Side-chain changes in a minibinder against a LysR family transcriptional regulator

The target is a LysR family transcriptional regulator from Parasutterella excrementihominis, possibly a single domain of it. Its largely helical site combines a hydrophobic surface near the C-terminus with arginines and a loop toward the N-terminus.

Target sequence: MDLRSLRFFLAVAENNGVQKAAESLHLTQPNISRTLKALEEELNAQLFVRTARGVEITEEGELLRMRAEEILSLVGKTKAEFIDSKGSELSGEVRIAAGESEGMRNVIRAMSLFKAIIRKLSSQ

Starting binder, 64 residues: SEEEKKEIIREAALDFLKAAKKYLKELEEKYRADPGSESLRAQVEGARRTVNTAGRAVQEAFSQ

Computed backbone of the complex, before any changes:
Amino acid sequence: MDLRSLRFFLAVAENNGVQKAAESLHLTQPNISRTLKALEEELNAQLFVRTARGVEITEEGELLRMRAEEILSLVGKTKAEFIDSKGSELSGEVRIAAGESEGMRNVIRAMSLFKAIIRKLSSQ
Amino acid sequence: SEEEKKEIIREAALDFLKAAKKYLKELEEKYRADPGSESLRAQVEGARRTVNTAGRAVQEAFSQ
């Protein structure tokens, strides 16, 4: 079980279906479906069921949803703590918009980290 | 390793996309409540471009 599996699982839960989850992640349905199948096999549990109205989350799926949100939130907080301690080293091209836009700050932080990772890993 | 580098890049791209989509959703809700606002319209358009950039980053990260 890894963080990508939890992200894909949450995307399916939020979108009530694999197709919409794949669209929201800019990925393909096979990418999502294979990951969910492996996750269900690892947990020995059905996380979703197909009904006449589409895909619905099970009780085991709801438990996992709560835990996955907690896990991913903690990962995000942990990464942010290391970014903040190195904020002066991450000289980004990103401009912070004025005001109280917490969402904009989150985007800038995530984009800056992505660019830094690409720059670091592309150097030989 | 190369596989570890790919996974690191993939996780960062997914984080970027998630943050961009959440911000766009928040702006779209505000714009829906004030559809005459030129400022909110411009912010929504900018956020949409950022989502597109993040989406291409995800596609690229998983194509390798």

Everything said here about binding, structures and outcomes alike, is computed rather than measured. Each candidate is compared with the parent sequence, the best binder so far. Changed residues lie in the binder's first helix unless stated otherwise.

1. A13Y/Y23L comes out behind in the prediction. In the parent sequence, A13 rests against target F114, and Y23 against target G103, M104 and V107. The candidate cannot be placed reliably, so crowding at position 13 and lost packing at 23 are only possibilities.

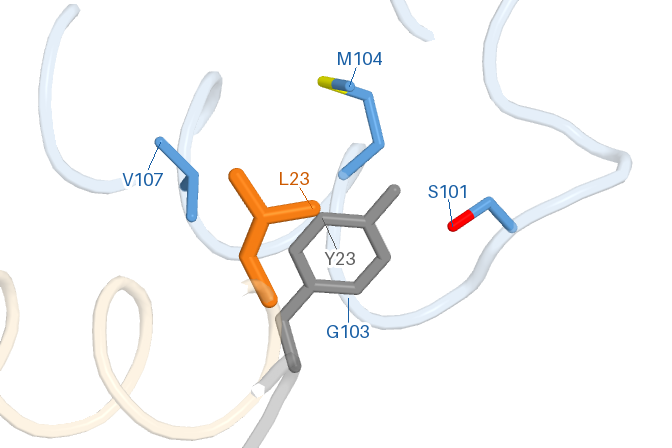
Y23L beside target S101, G103, M104 and V107, with the old side chain gray, the new one orange and target residues blue. Only one of the repeated predictions is pictured each time, with dashes for its possible hydrogen bonds; the discussion ignores those that don't recur across predictions.

2. A19E leaves the modelled interaction about the same. Alanine touches target V107, while the longer glutamate also reaches N106 and A110. The cost of putting a charge near nonpolar groups may offset the extra contact. The change is not kept.

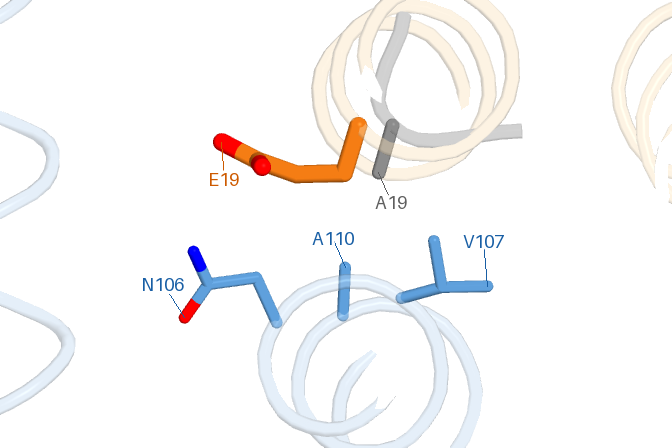
A19E with target N106, V107 and A110.

3. A20L is expected to hurt. Alanine only grazes target V107, and the leucine variant has no dependable bound arrangement, perhaps because the larger side chain lacks room.

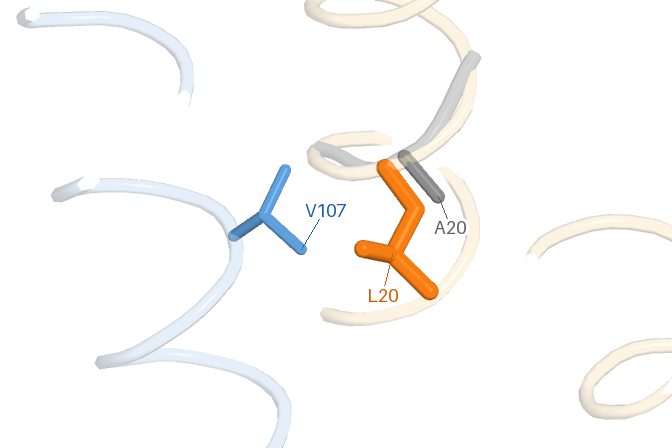
A20L overlaid on the parent's pose, near target V107.

4. With K18L/Q59N the modelled interaction gets much stronger, and this becomes the parent sequence. K18 has no stable partner, whereas leucine lies against target R7, plausibly along its hydrocarbon stem, without bringing a second positive charge. In the second helix, N59 replaces packing against target H26 with a hydrogen bond to its backbone. Binder E11 also gains a salt bridge to target R4, and binder L14 meets target F8. This comparison cannot separate the two changes.

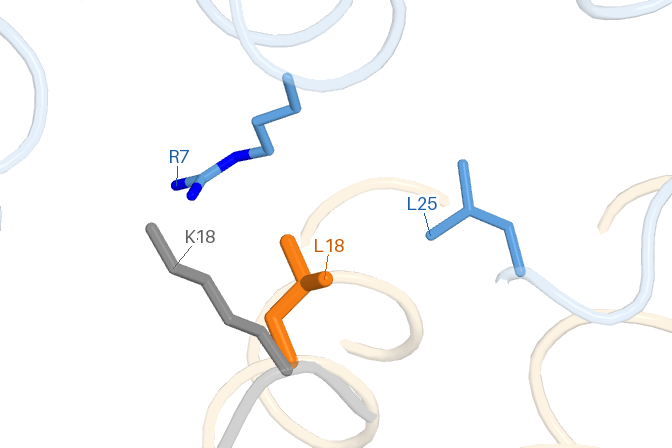
K18L with target R7 and L25.

5. K21Q is expected to reduce affinity. Lysine lies against target S24 and hydrogen-bonds to its backbone. Glutamine still bonds to S24 but loses the packing, and binder N59 loses its bond to target H26, suggesting a looser hold around the loop.

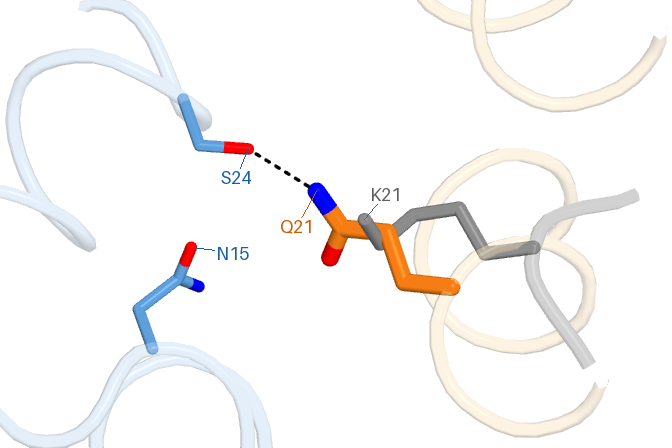
K21Q with target N15 and S24.

6. A20S comes out level in the prediction and is not retained. Like alanine, serine just brushes target V107. Set beside the leucine result, this suggests that size matters more than polarity here.

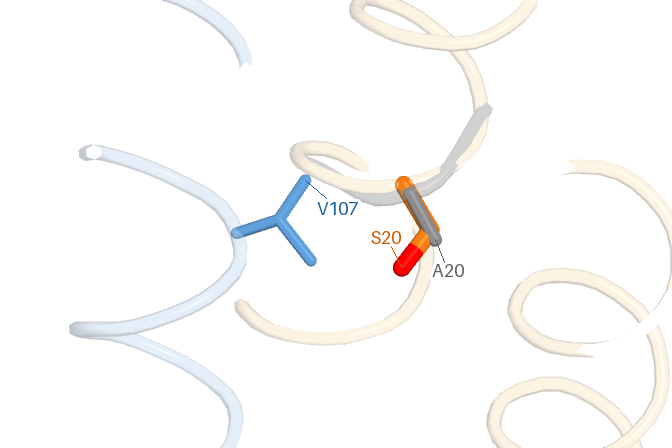
A20S beside target V107.

7. D15M/A20F falls far behind in the prediction. Methionine cannot make the salt bridges from D15 to target R7 and K79, and phenylalanine adds bulk near target V107. Either could be responsible, and no reliable complex emerges to distinguish them.

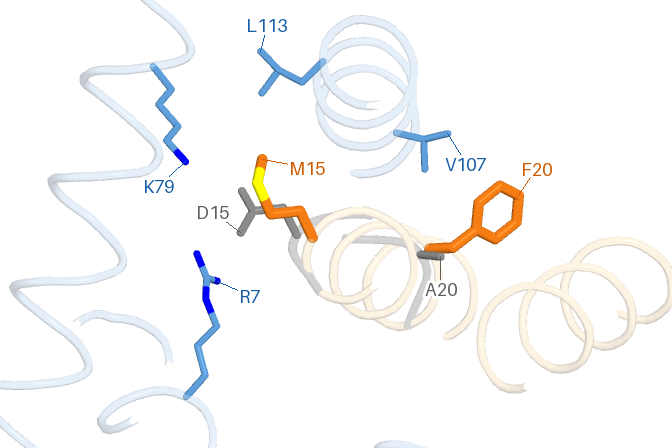
D15M/A20F with target R7, K79, V107 and L113.

8. The modelled interaction gets weaker with R10I/E11Q. Isoleucine keeps contact with target R4 while removing a positive charge beside it, which seems favorable. Glutamine, however, trades the E11 salt bridge to R4 for contact with target L3, and binder N59 loses its backbone bond. These losses may outweigh the relieved repulsion.

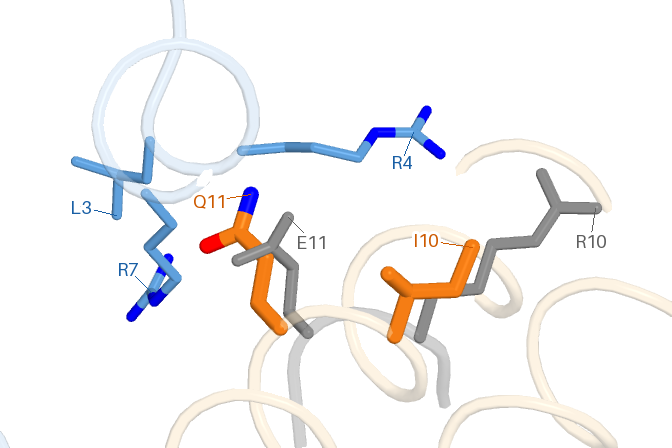
R10I/E11Q with target L3, R4 and R7.

9. A20Y is expected to reduce affinity sharply. Tyrosine makes fuller contact with target V107 than alanine does, but binder A13, F16 and A57 all lose target F114. The ring appears to wedge the binder away from its hydrophobic seat.

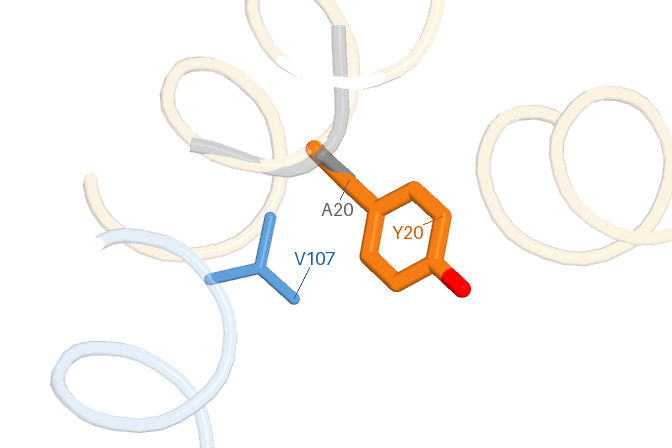
A20Y beside target V107.

10. F16W/Y23Q comes out ahead in the prediction and is carried forward. Tryptophan covers the same target residues as phenylalanine, A110, M111 and F114, with a broader ring. Glutamine preserves the tyrosine's contacts with target G103, M104 and V107 and adds a hydrogen bond to the M104 backbone. Fuller packing, the new bond or both may account for the gain.

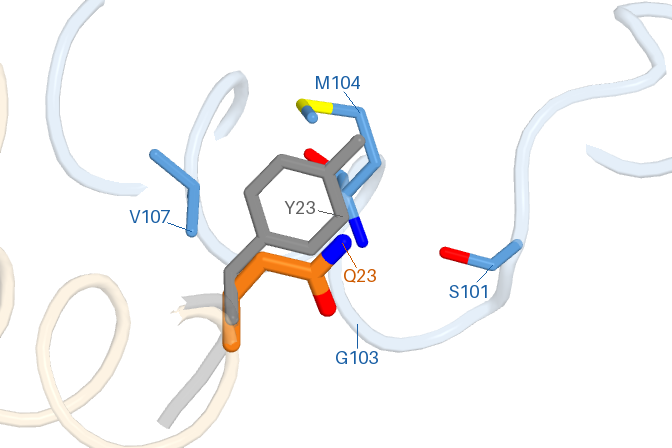
Y23Q with target S101, G103, M104 and V107.

11. E11Q/D15F is expected to hurt greatly. In the parent sequence, E11 pairs with target R4 and R7, and D15 with target R7 and K79. The candidate finds no convincing placement, plausibly because this basic patch loses two acidic partners at once.

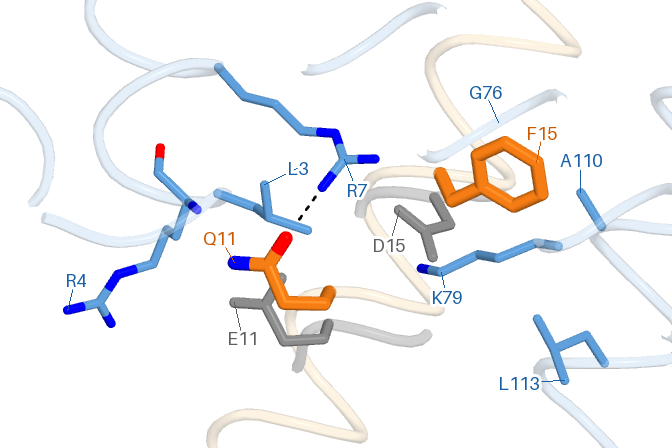
E11Q/D15F with target L3, R4, R7, G76, K79, A110 and L113.

12. R10N/F62I weakens the modelled interaction. Asparagine removes the like charge near target R4 and only skims target L25. In the second helix, F62 lies against target R4 and L27, whereas the smaller isoleucine meets L25 and H26. Salt bridges from binder E11 to target R4 and binder D15 to target K79 disappear, suggesting that the binder shifts.

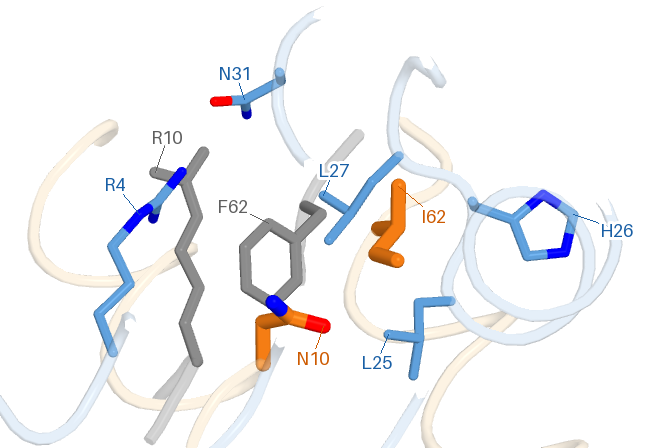
R10N/F62I with target R4, L25, H26, L27 and N31.

13. The prediction puts K5R/L14V far behind. Arginine keeps the lysine's contact with target L121 but not its hydrogen bond to target Q124. L14 sits against target R4 and F8, while the shorter valine, also less suited to a helix, scarcely reaches target R7. The same two salt bridges are lost as in the previous candidate, so the disturbance seems to spread.

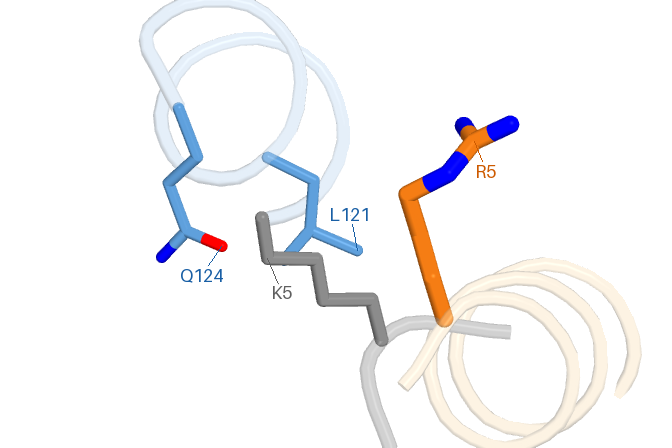
K5R with target L121 and Q124.

14. N59Q, a reversion in the second helix, makes little predicted difference, and N59 stays. The hydrogen bond to the target H26 backbone gives way to packing, while binder Q23 and K25 gain polar contacts with target S101 and E14, respectively. By inference, K18L supplies most of the gain in candidate 4.

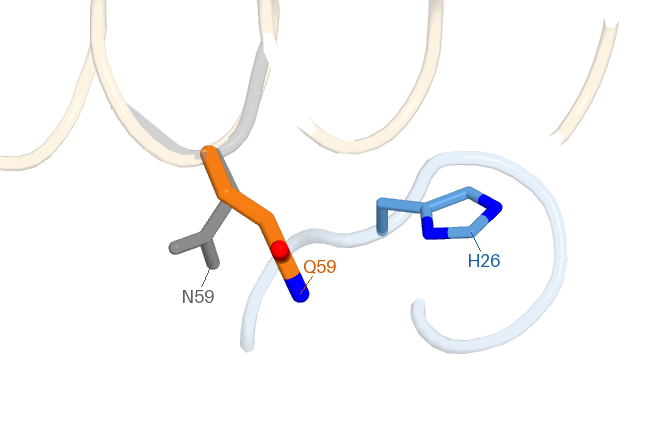
N59Q beside target H26.

15. With I9Y/L17Q the modelled interaction gets much weaker. Tyrosine keeps the isoleucine's contact with target I118 but exchanges L121 for F114. Glutamine hydrogen-bonds to target S24 in place of the leucine's packing against target L25 and H26. Binder E7, E11 and D15 each lose a salt bridge, so the original aliphatic pair may help keep the helix aligned.

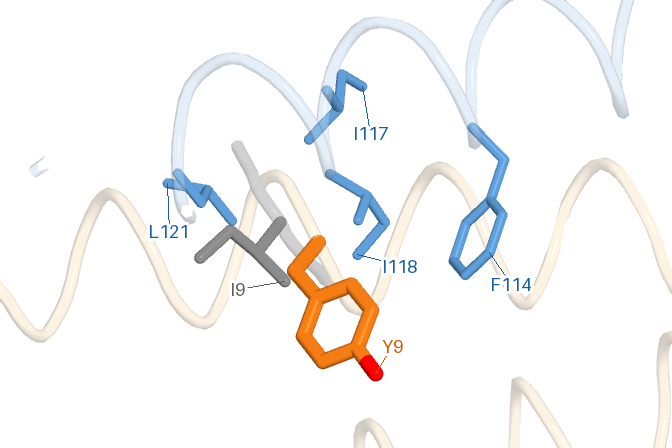
I9Y with target F114, I117, I118 and L121.

16. A large loss of affinity is expected from E11W/F62D. Tryptophan cannot replace the E11 salt bridges to target R4 and R7, and aspartate lacks the ring that F62, in the second helix, sets against target R4 and L27. The modelled complex is too uncertain to show what either new residue does.

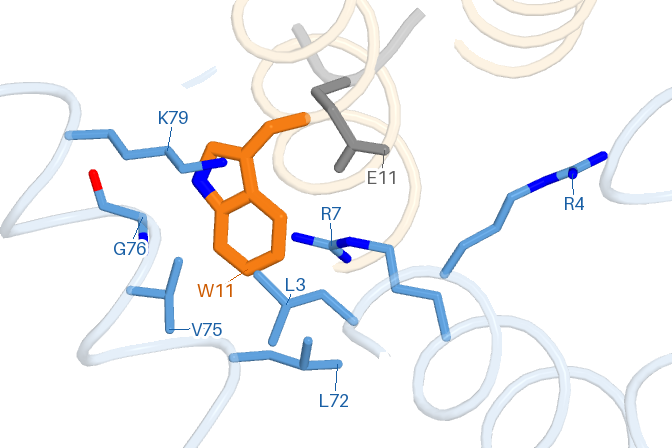
E11W with target L3, R4, R7, L72, V75, G76 and K79.

17. L18Y is expected to enhance affinity and enters the parent sequence. Tyrosine retains the leucine's contact with target R7 and extends to target L72. An aromatic ring suits both an arginine and a leucine neighbor, which may explain the benefit. Elsewhere, binder Q23 gains a hydrogen bond to target S101, while binder K21 loses its packing against target S24.

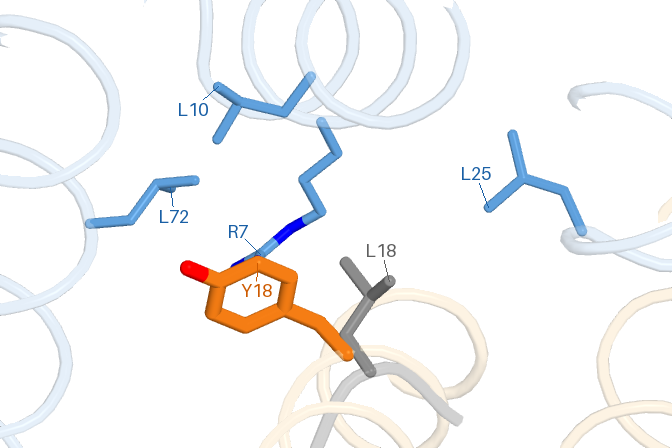
L18Y with target R7, L10, L25 and L72.

18. K5V/E7Q comes out far behind in the prediction. In the parent sequence, K5 leans on target L121 and E7 forms a salt bridge with target R4. Valine has less reach and glutamine no charge, but without a trustworthy placement the cause remains unresolved.

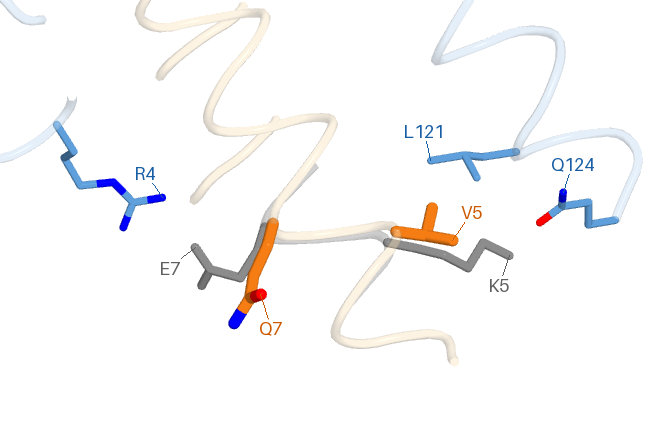
K5V/E7Q overlaid on the parent's pose, with target R4, L121 and Q124.

The best design overall is candidate 17, which carries F16W/K18Y/Y23Q/Q59N relative to the start. It comes out far ahead of the starting binder in the prediction, and its interface is modelled with confidence.

Final sequence: SEEEKKEIIREAALDWLYAAKKQLKELEEKYRADPGSESLRAQVEGARRTVNTAGRAVNEAFSQ

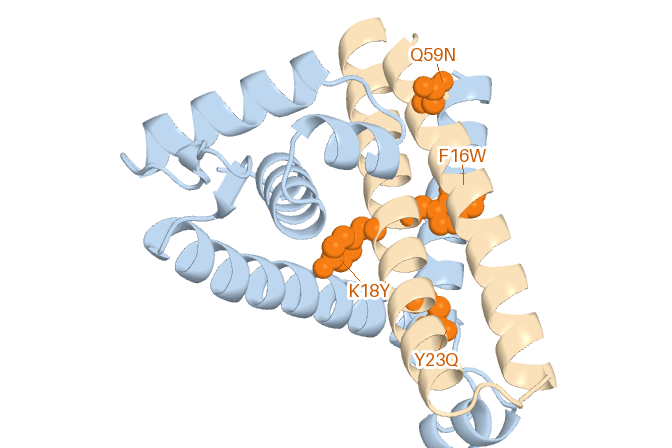
The final complex, with the target pale blue, the binder pale orange and side chains that differ from the start as orange spheres.

The predictions favor a binder whose first helix matches both the basic and the hydrophobic parts of the site. Acidic binder residues at 7, 11 and 15 face target R4, R7 and K79. Beside them, position 18 does best with a large uncharged side chain, particularly a tyrosine spanning target R7 and L72. Nonpolar binder residues at 8, 9, 12 and 13, with an aromatic at 16, cover the target helix from A110 to L121, and tryptophan at 16 is favored jointly with glutamine at 23. Binder L14, L17 and F62 supply nonpolar contact with target F8, L25 and L27, respectively, while lysine is preferred to glutamine at 21.

Binder positions 19 and 59 tolerate the alternatives tried, but position 20 is best kept as small as alanine or serine. The predictions also disfavor removing the acids or replacing the residues at 14, 17 and 62 with smaller or polar ones, although that evidence comes entirely from paired changes.